The starting design was a nanobody aimed at an Ig-like C2-type domain of human fibroblast growth factor receptor-like 1.

Target: PKMADKVVPRQVARLGRTVRLQCPVEGDPPPLTMWTKDGRTIHSGWSRFRVLPQGLKVKQVEREDAGVYVCKATNGFGSLSVNYTLV

Starting nanobody: QVQLVESGGGSVQAGGSLRLSCAASGVTGELLRMGWFRQAPGKQREFVAAIEMGGGKTYYADSVKGRFTITRDNAKNTMYLQMDSLKPEDTAVYYCNAIIAYPDEGLFNYWGQGTQVTVSS

Predicted starting complex, target first:
Amino acid sequence: PKMADKVVPRQVARLGRTVRLQCPVEGDPPPLTMWTKDGRTIHSGWSRFRVLPQGLKVKQVEREDAGVYVCKATNGFGSLSVNYTLV
Amino acid sequence: QVQLVESGGGSVQAGGSLRLSCAASGVTGELLRMGWFRQAPGKQREFVAAIEMGGGKTYYADSVKGRFTITRDNAKNTMYLQMDSLKPEDTAVYYCNAIIAYPDEGLFNYWGQGTQVTVSS
């Protein structure tokens, strides 16, 4: 897989607002992606977090949401990771 | 240990058919996708077909659309590739791929040893 657009590794979010982290990966076959925050997998049980096909949406940002977010992607030919620091 | 075992390869005349199978064993994570890749002598490995185990969505390389059909049996953690209207250019070693997710560890690719498919004119 490969990155379709530029990414900005340091993301600033304001408390109470929504921030979107991009993972614009492409490939054939289309890559599977997953997101982690500080090494923990983000899944459907995480309130205020919504995993999208090419990104991650963090709603109503709280101070505890600061940290390192990683998008990992693979499609069988290889893998890539995109790291974000949310402040 | 995750193991992927391919079967069903062999030799066939052009226009013929073969059915490949790949069984995954030792899967303790979530099996998200299985697929077939192939590598002909002197060429790079190329994508052939894939299937999402959860929803059954399929993907095909343009070179095989309409001729190859990928299916799955989730009870057996097995996928199948029905190859019809085979051409000499389909000759290759076919590799099974599986993408397995483990909580708090990530996505992992696993590969089989490959099975030879030879299509004679």
């Amino acid at each position: 897989p490969k990155m379709a657009d530029k990414v900005v590794p340091r993301q600033v979010a304001r408390l109470g607002r929504t921030v979107r982290l991009q993972c614009p990966v492409e490939g054939d076959p289309p890559p599977l992606t997953m997101w982690t925050k500080d090494g923990r997998t983000i899944h459907s049980g995480w309130s205020r977090f919504r995993v999208l096909p090419q990104g991650l949406k963090v709603k109503q940002v709280e101070r505890e949401d600061a940290g390192v977010y990683v998008c990992k992607a693979t499609n069988g030919f290889g893998s890539l990771s995109v790291n974000y620091t949310l402040v | 240990q995750v193991q992927l075992v391919e079967s069903g390869g062999g030799s066939v005349q052009a226009g013929g058919s073969l059915r490949l199978s790949c069984a995954a064993s030792g899967v303790t994570g979530e099996l998200l996708r299985m697929g077939w890749f192939r590598q002909a002598p002197g060429k790079q490995r190329e994508f052939v077909a894939a299937i999402e185990m959860g929803g059954g969505k399929t993907y095909y390389a343009d070179s095989v659309k309409g001729r190859f059909t990928i299916t799955r049996d989730n009870a057996k953690n097995t996928m199948y590739l029905q190859m019809d209207s085979l051409k000499p250019e389909d000759t290759a070693v076919y590799y099974c791929n599986a993408i397995i997710a483990y909580p708090d560890e990530g996505l992992f690719n696993y590969w089989g040893q490959g099975t030879q498919v030879t299509v004679s004119s």

All structures, and all verdicts on whether binding rose, fell or held, came from computation rather than measurement. Numbering runs sequentially along each chain, not by an antibody scheme, and residues are the binder's unless assigned to the target.

The nanobody sat across two target loops and the neighboring strands. CDR1 met target P30 and L32, while Y59 and framework F47 lay against the target's D28–P30 loop. Framework F37 and W111 covered target G76, and CDR3 stretched from target T74 across M34 to T41.

## Mutant 1

The first mutant was I99->V + L107->I + N109->S. I99 had packed against target L32, T74 and N75, L107 covered target L32–M34 and T74, and N109 hydrogen-bonded to that threonine. It was predicted to bind worse than the starting design and gave no reliable pose. Reshaping three side chains around target T74 may have loosened the fit.

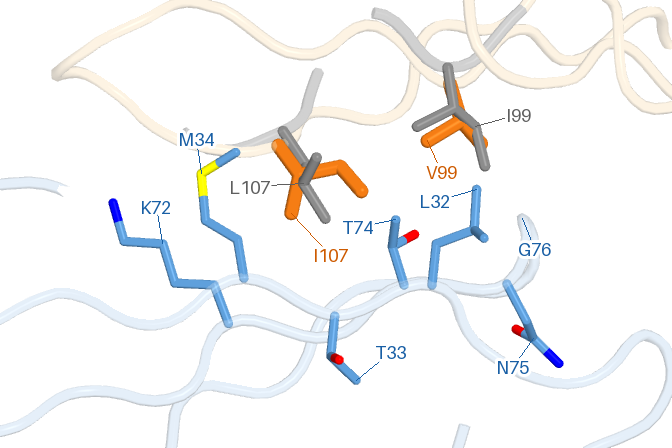
L107->I and I99->V near target L32, M34 and T74, with old side chains gray, new ones orange and target residues blue. Each close-up shows one of several predicted models, with close polar atoms joined by dashes; only those that persist from model to model count as bonds in the text.

## Mutant 2

In L32->V + R33->D + G106->S, both CDR1 residues had touched target L32, R33 also hydrogen-bonded to the target P30 backbone, and G106 grazed target M34. The calculation strongly disfavored it, and placement was uncertain. Aspartate cannot replace arginine as a donor to a backbone carbonyl, which is one possible cause.

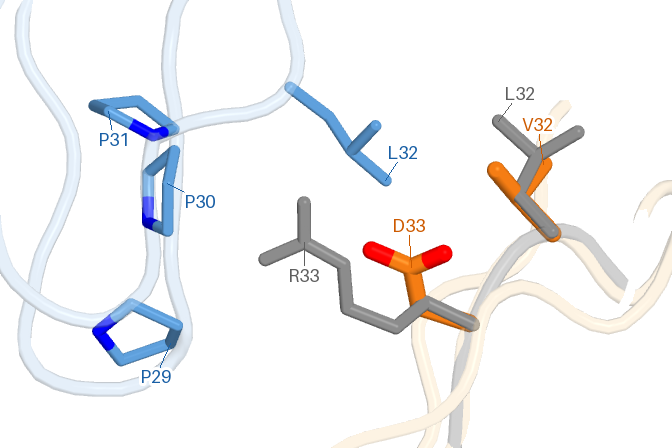
R33->D and L32->V, overlaid on the earlier pose, near target P29–L32.

## Mutant 3

R33->L + N97->Q + D104->Q changed the arginine, a slight contact with target G76, and an aspartate hydrogen-bonded to target T41. This was expected to hurt badly. No trustworthy pose emerged, perhaps because polar anchors at two separate sites were disturbed.

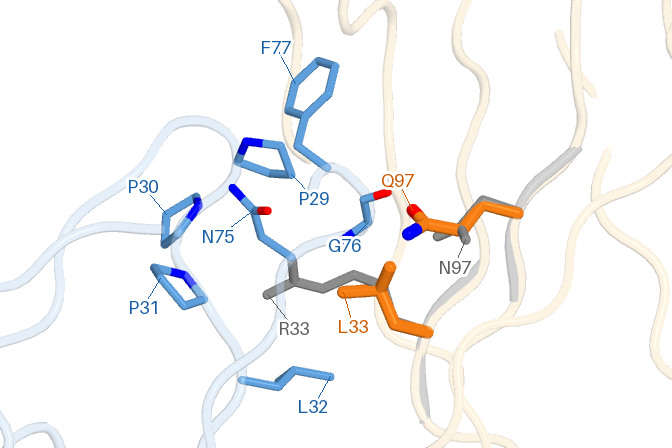
R33->L and N97->Q, overlaid on the earlier pose, near target P30, L32 and G76.

## Mutant 4

L32->W + N109->Y put aromatics where leucine had met target L32 and asparagine had bonded to target T74. The pair was predicted to bind better and became the incumbent. W32 kept the leucine contact, and Y109 lay on target G76 and G78, whose lack of side chains may let a ring approach closely. N97 gained a hydrogen bond to the target G76 backbone, although some framework packing was lost.

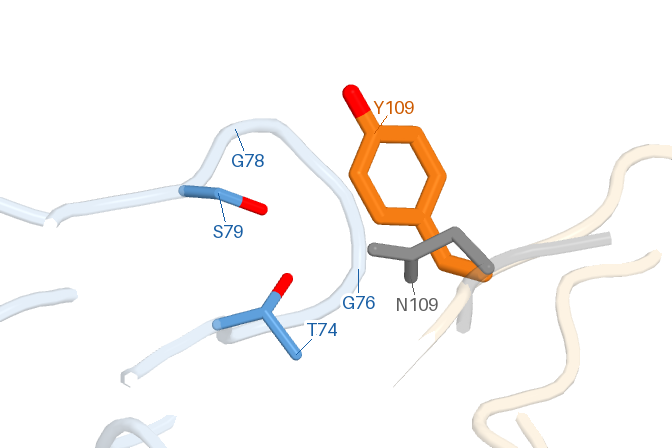
N109->Y beside target T74, G76 and G78.

## Mutant 5

Next came R33->W + Y102->I + Y109->F, altering the bond to target P30, a glancing contact with target M34 and the ring on the target glycines. Predicted binding fell sharply, with no dependable pose. Losing the arginine seemed a likelier cause than losing the Y109 hydroxyl, which had shown no hydrogen bond to the target.

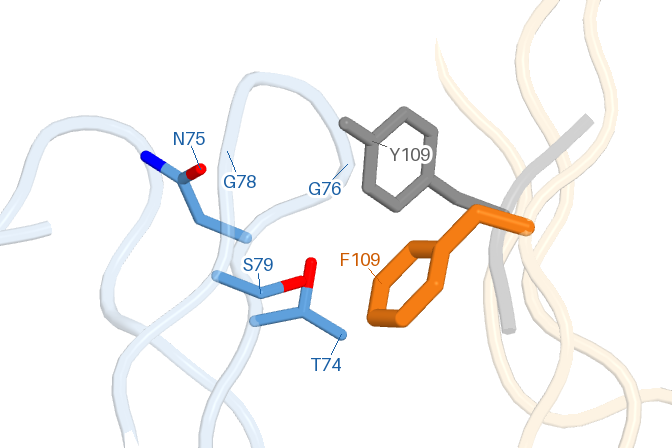
Y109->F, overlaid on the earlier pose, near target G76 and G78.

## Mutant 6

Y102->I + D104->N + E105->Q was confined to CDR3. Y102 had brushed target M34, D104 bonded to target T41, and the E105 backbone bonded to target K72. The calculation favored this mutant, which became the incumbent. Contacts were essentially unchanged and did not explain the gain, though removing two negative charges may have made the loop easier to bury.

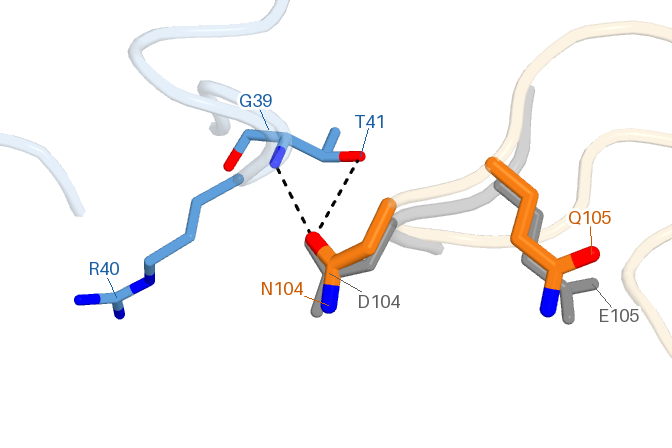
D104->N and E105->Q near target G39, R40 and T41.

## Mutant 7

R33->M + N104->S + L107->I involved the bonds to target P30 and T41 and the packing over target L32–M34. It was predicted to bind far worse and could not be placed reliably. Methionine offers arginine's flexibility without its donors, but any of the three substitutions could have contributed.

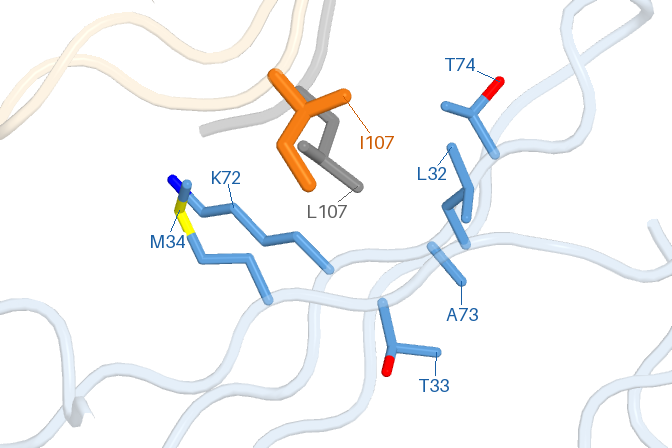
L107->I, overlaid on the earlier pose, near target L32, M34 and T74.

## Mutant 8

In W32->L + N104->G + F108->Y, W32 had rested on target L32, N104 bonded to target T41, and F108 made no consistent contact. The set was predicted to diminish binding greatly. The restored leucine still reached target L32, but G104 only skimmed target T41. Even the main-chain bond disappeared, suggesting that the asparagine side chain had steadied the loop.

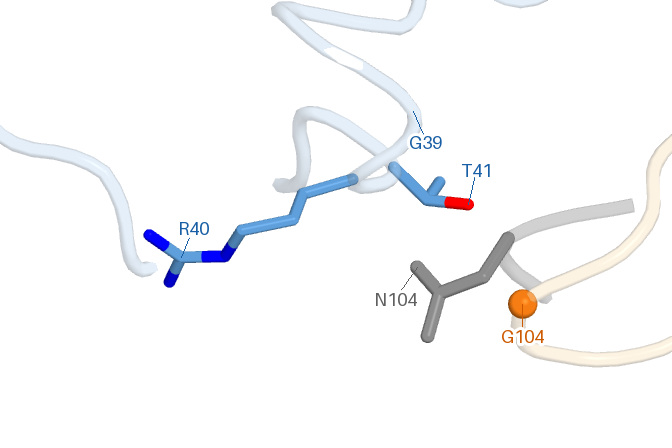
N104->G opposite target G39, R40 and T41.

## Mutant 9

W32->L + R33->V + Y109->R replaced the CDR1 pair at target L32 and P30, along with the ring on target G76 and G78. It was heavily disfavored by the calculation and lacked a credible pose. Giving up both acquired aromatics and R33 probably removed too much support.

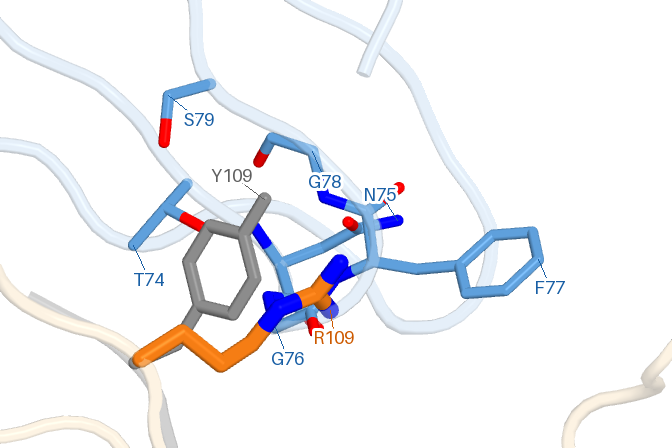
Y109->R, overlaid on the earlier pose, near target T74, G76 and G78.

## Mutant 10

N104->Q + L107->M lengthened the side chains bonded to target T41 and packed over target L32–M34 and T74. The pair was expected to hurt. M107 kept its neighbors and added target A73, but Q104 lost the hydrogen bonds and Q105 let go of target K72. The extra packing apparently did not make up for those bonds.

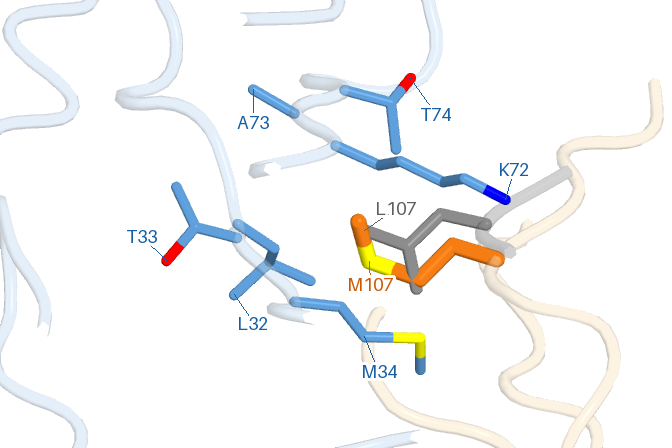
L107->M among target L32, M34, A73 and T74.

## Mutant 11

R33->Q + N104->I changed the residues bonded to target P30 and T41. The mutant was predicted to bind much worse, and its position was unresolved. Glutamine may fall short of arginine's reach, and isoleucine's side chain cannot hydrogen-bond.

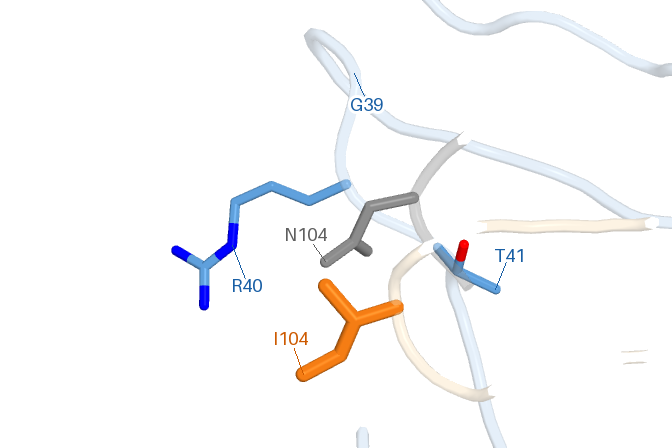
N104->I facing target G39, R40 and T41.

## Mutant 12

W32->F + R33->Y + E52->R altered three residues touching target L32, E52 only lightly, with R33 also bonded to target P30. A large loss of binding was predicted, without a convincing pose. Tyrosine, and a new arginine in CDR2, apparently could not stand in for R33.

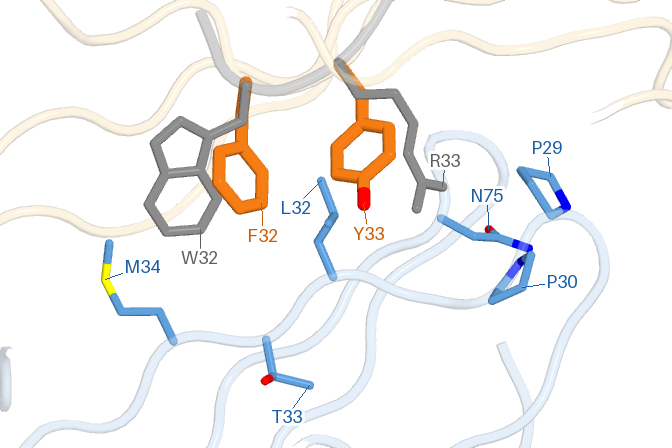
R33->Y and W32->F, overlaid on the earlier pose, near target P30, L32 and M34.

## Mutant 13

In W32->R + Y59->N + N104->Q, the outgoing residues had engaged target L32, P30 and T41, respectively. This was expected to hurt considerably. All three contacts became marginal. Polar side chains probably suited the target's leucine and proline poorly, and glutamine again failed to reproduce asparagine's bonds.

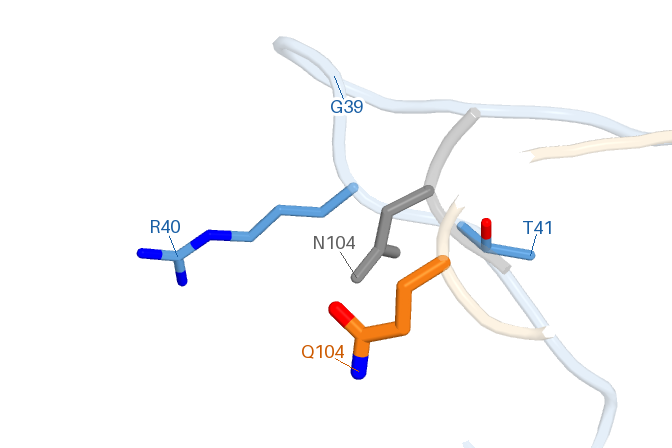
N104->Q near target G39, R40 and T41.

## Mutant 14

P103->E + L107->P + Y109->D changed a light touch on target T41, the leucine over target L32–M34 and T74, and the ring on the target glycines. It was predicted to boost binding and became the incumbent.

E103 packed against and hydrogen-bonded to target H43. D109 bonded to target T74 and the G76 backbone, while N97 lost its own bond there. P107 sat on target K72 and T74, and W32 spread onto target T33 and M34, plausibly into room the leucine had vacated. The gain could not be assigned to one substitution.

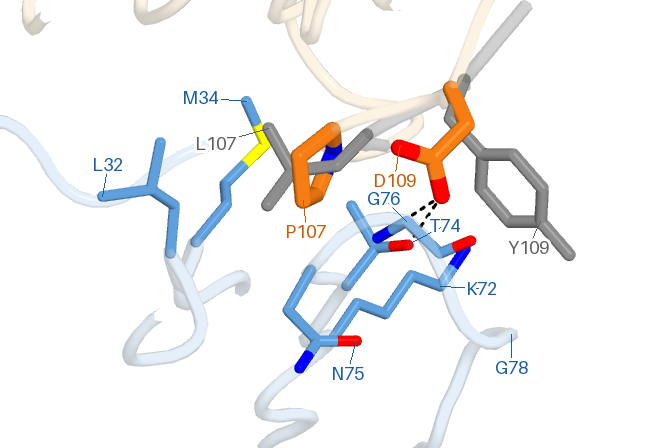
L107->P and Y109->D near target K72, T74 and G76.

## Mutant 15

R33->Q + A101->L replaced the arginine, now against target P29 as well as P30 and L32, and an alanine grazing target M34. The calculation strongly disfavored the pair and found no reliable pose. Crowding by leucine was possible, but the result matched every other mutant lacking R33.

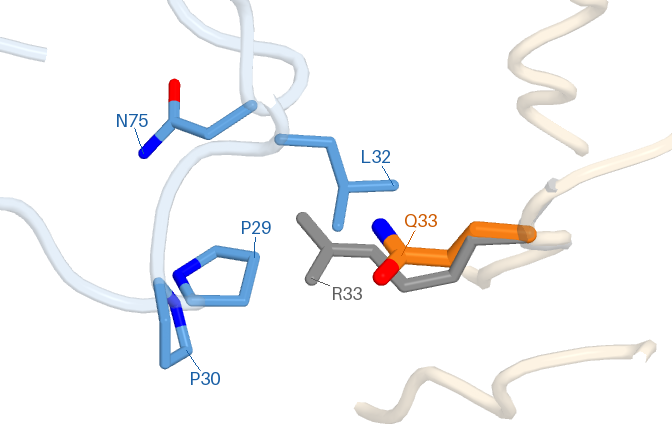
R33->Q, overlaid on the earlier pose, near target P29, P30 and L32.

## Mutant 16

In I102->F + N104->S, I102 had skimmed target M34, while N104 packed on target R40 and bonded to target T41. Binding was predicted to be far worse. Both new side chains made only faint contacts. The E103 backbone picked up target T41, but the bonds to target H43 and K72 vanished, suggesting that the loop had shifted.

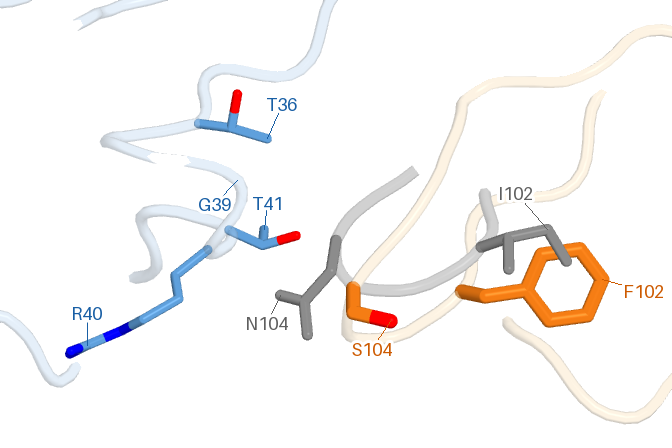
N104->S and I102->F near target T36, R40 and T41.

## What the target wants

The best design was mutant 14, which also carried the substitutions of mutants 4 and 6, except that D109 superseded Y109. It was predicted to bind far better than the start, with a confidently modelled interface.

Final nanobody: QVQLVESGGGSVQAGGSLRLSCAASGVTGELWRMGWFRQAPGKQREFVAAIEMGGGKTYYADSVKGRFTITRDNAKNTMYLQMDSLKPEDTAVYYCNAIIAIENQGPFDYWGQGTQVTVSS

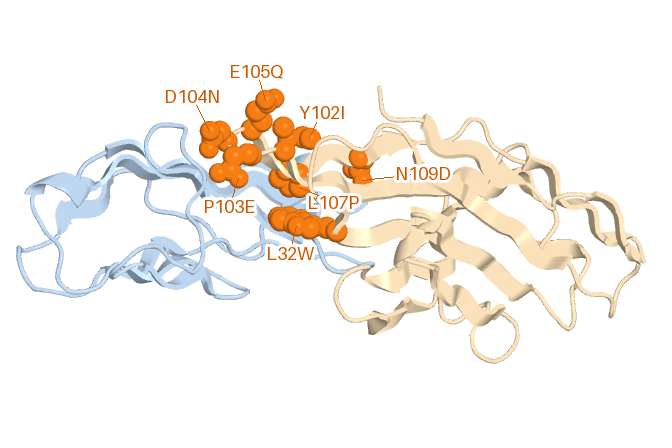
The final complex, with the target pale blue, the binder pale orange and side chains that differ from the start as orange spheres.

The predictions favored nonpolar cover for the target's exposed leucine and prolines: W32 and I99 on target L32, Y59 on target P30, and framework F37 and F47 on target P29 and F77. Around this they favored well-placed hydrogen bonds, from R33 to the target P30 backbone, N104 to target T41, E103 to target H43, the Q105 backbone to target K72, and D109 to target T74 and G76. Tyrosine also served at 109 alongside L107, whereas aspartate came with the compact P107.

The predictions argued most consistently against replacing R33, or putting glycine, serine, glutamine or isoleucine at 104, where only asparagine and aspartate were seen to hold the bonds to target T41. Every substitution came with others, so these preferences remain inferences from recurring patterns.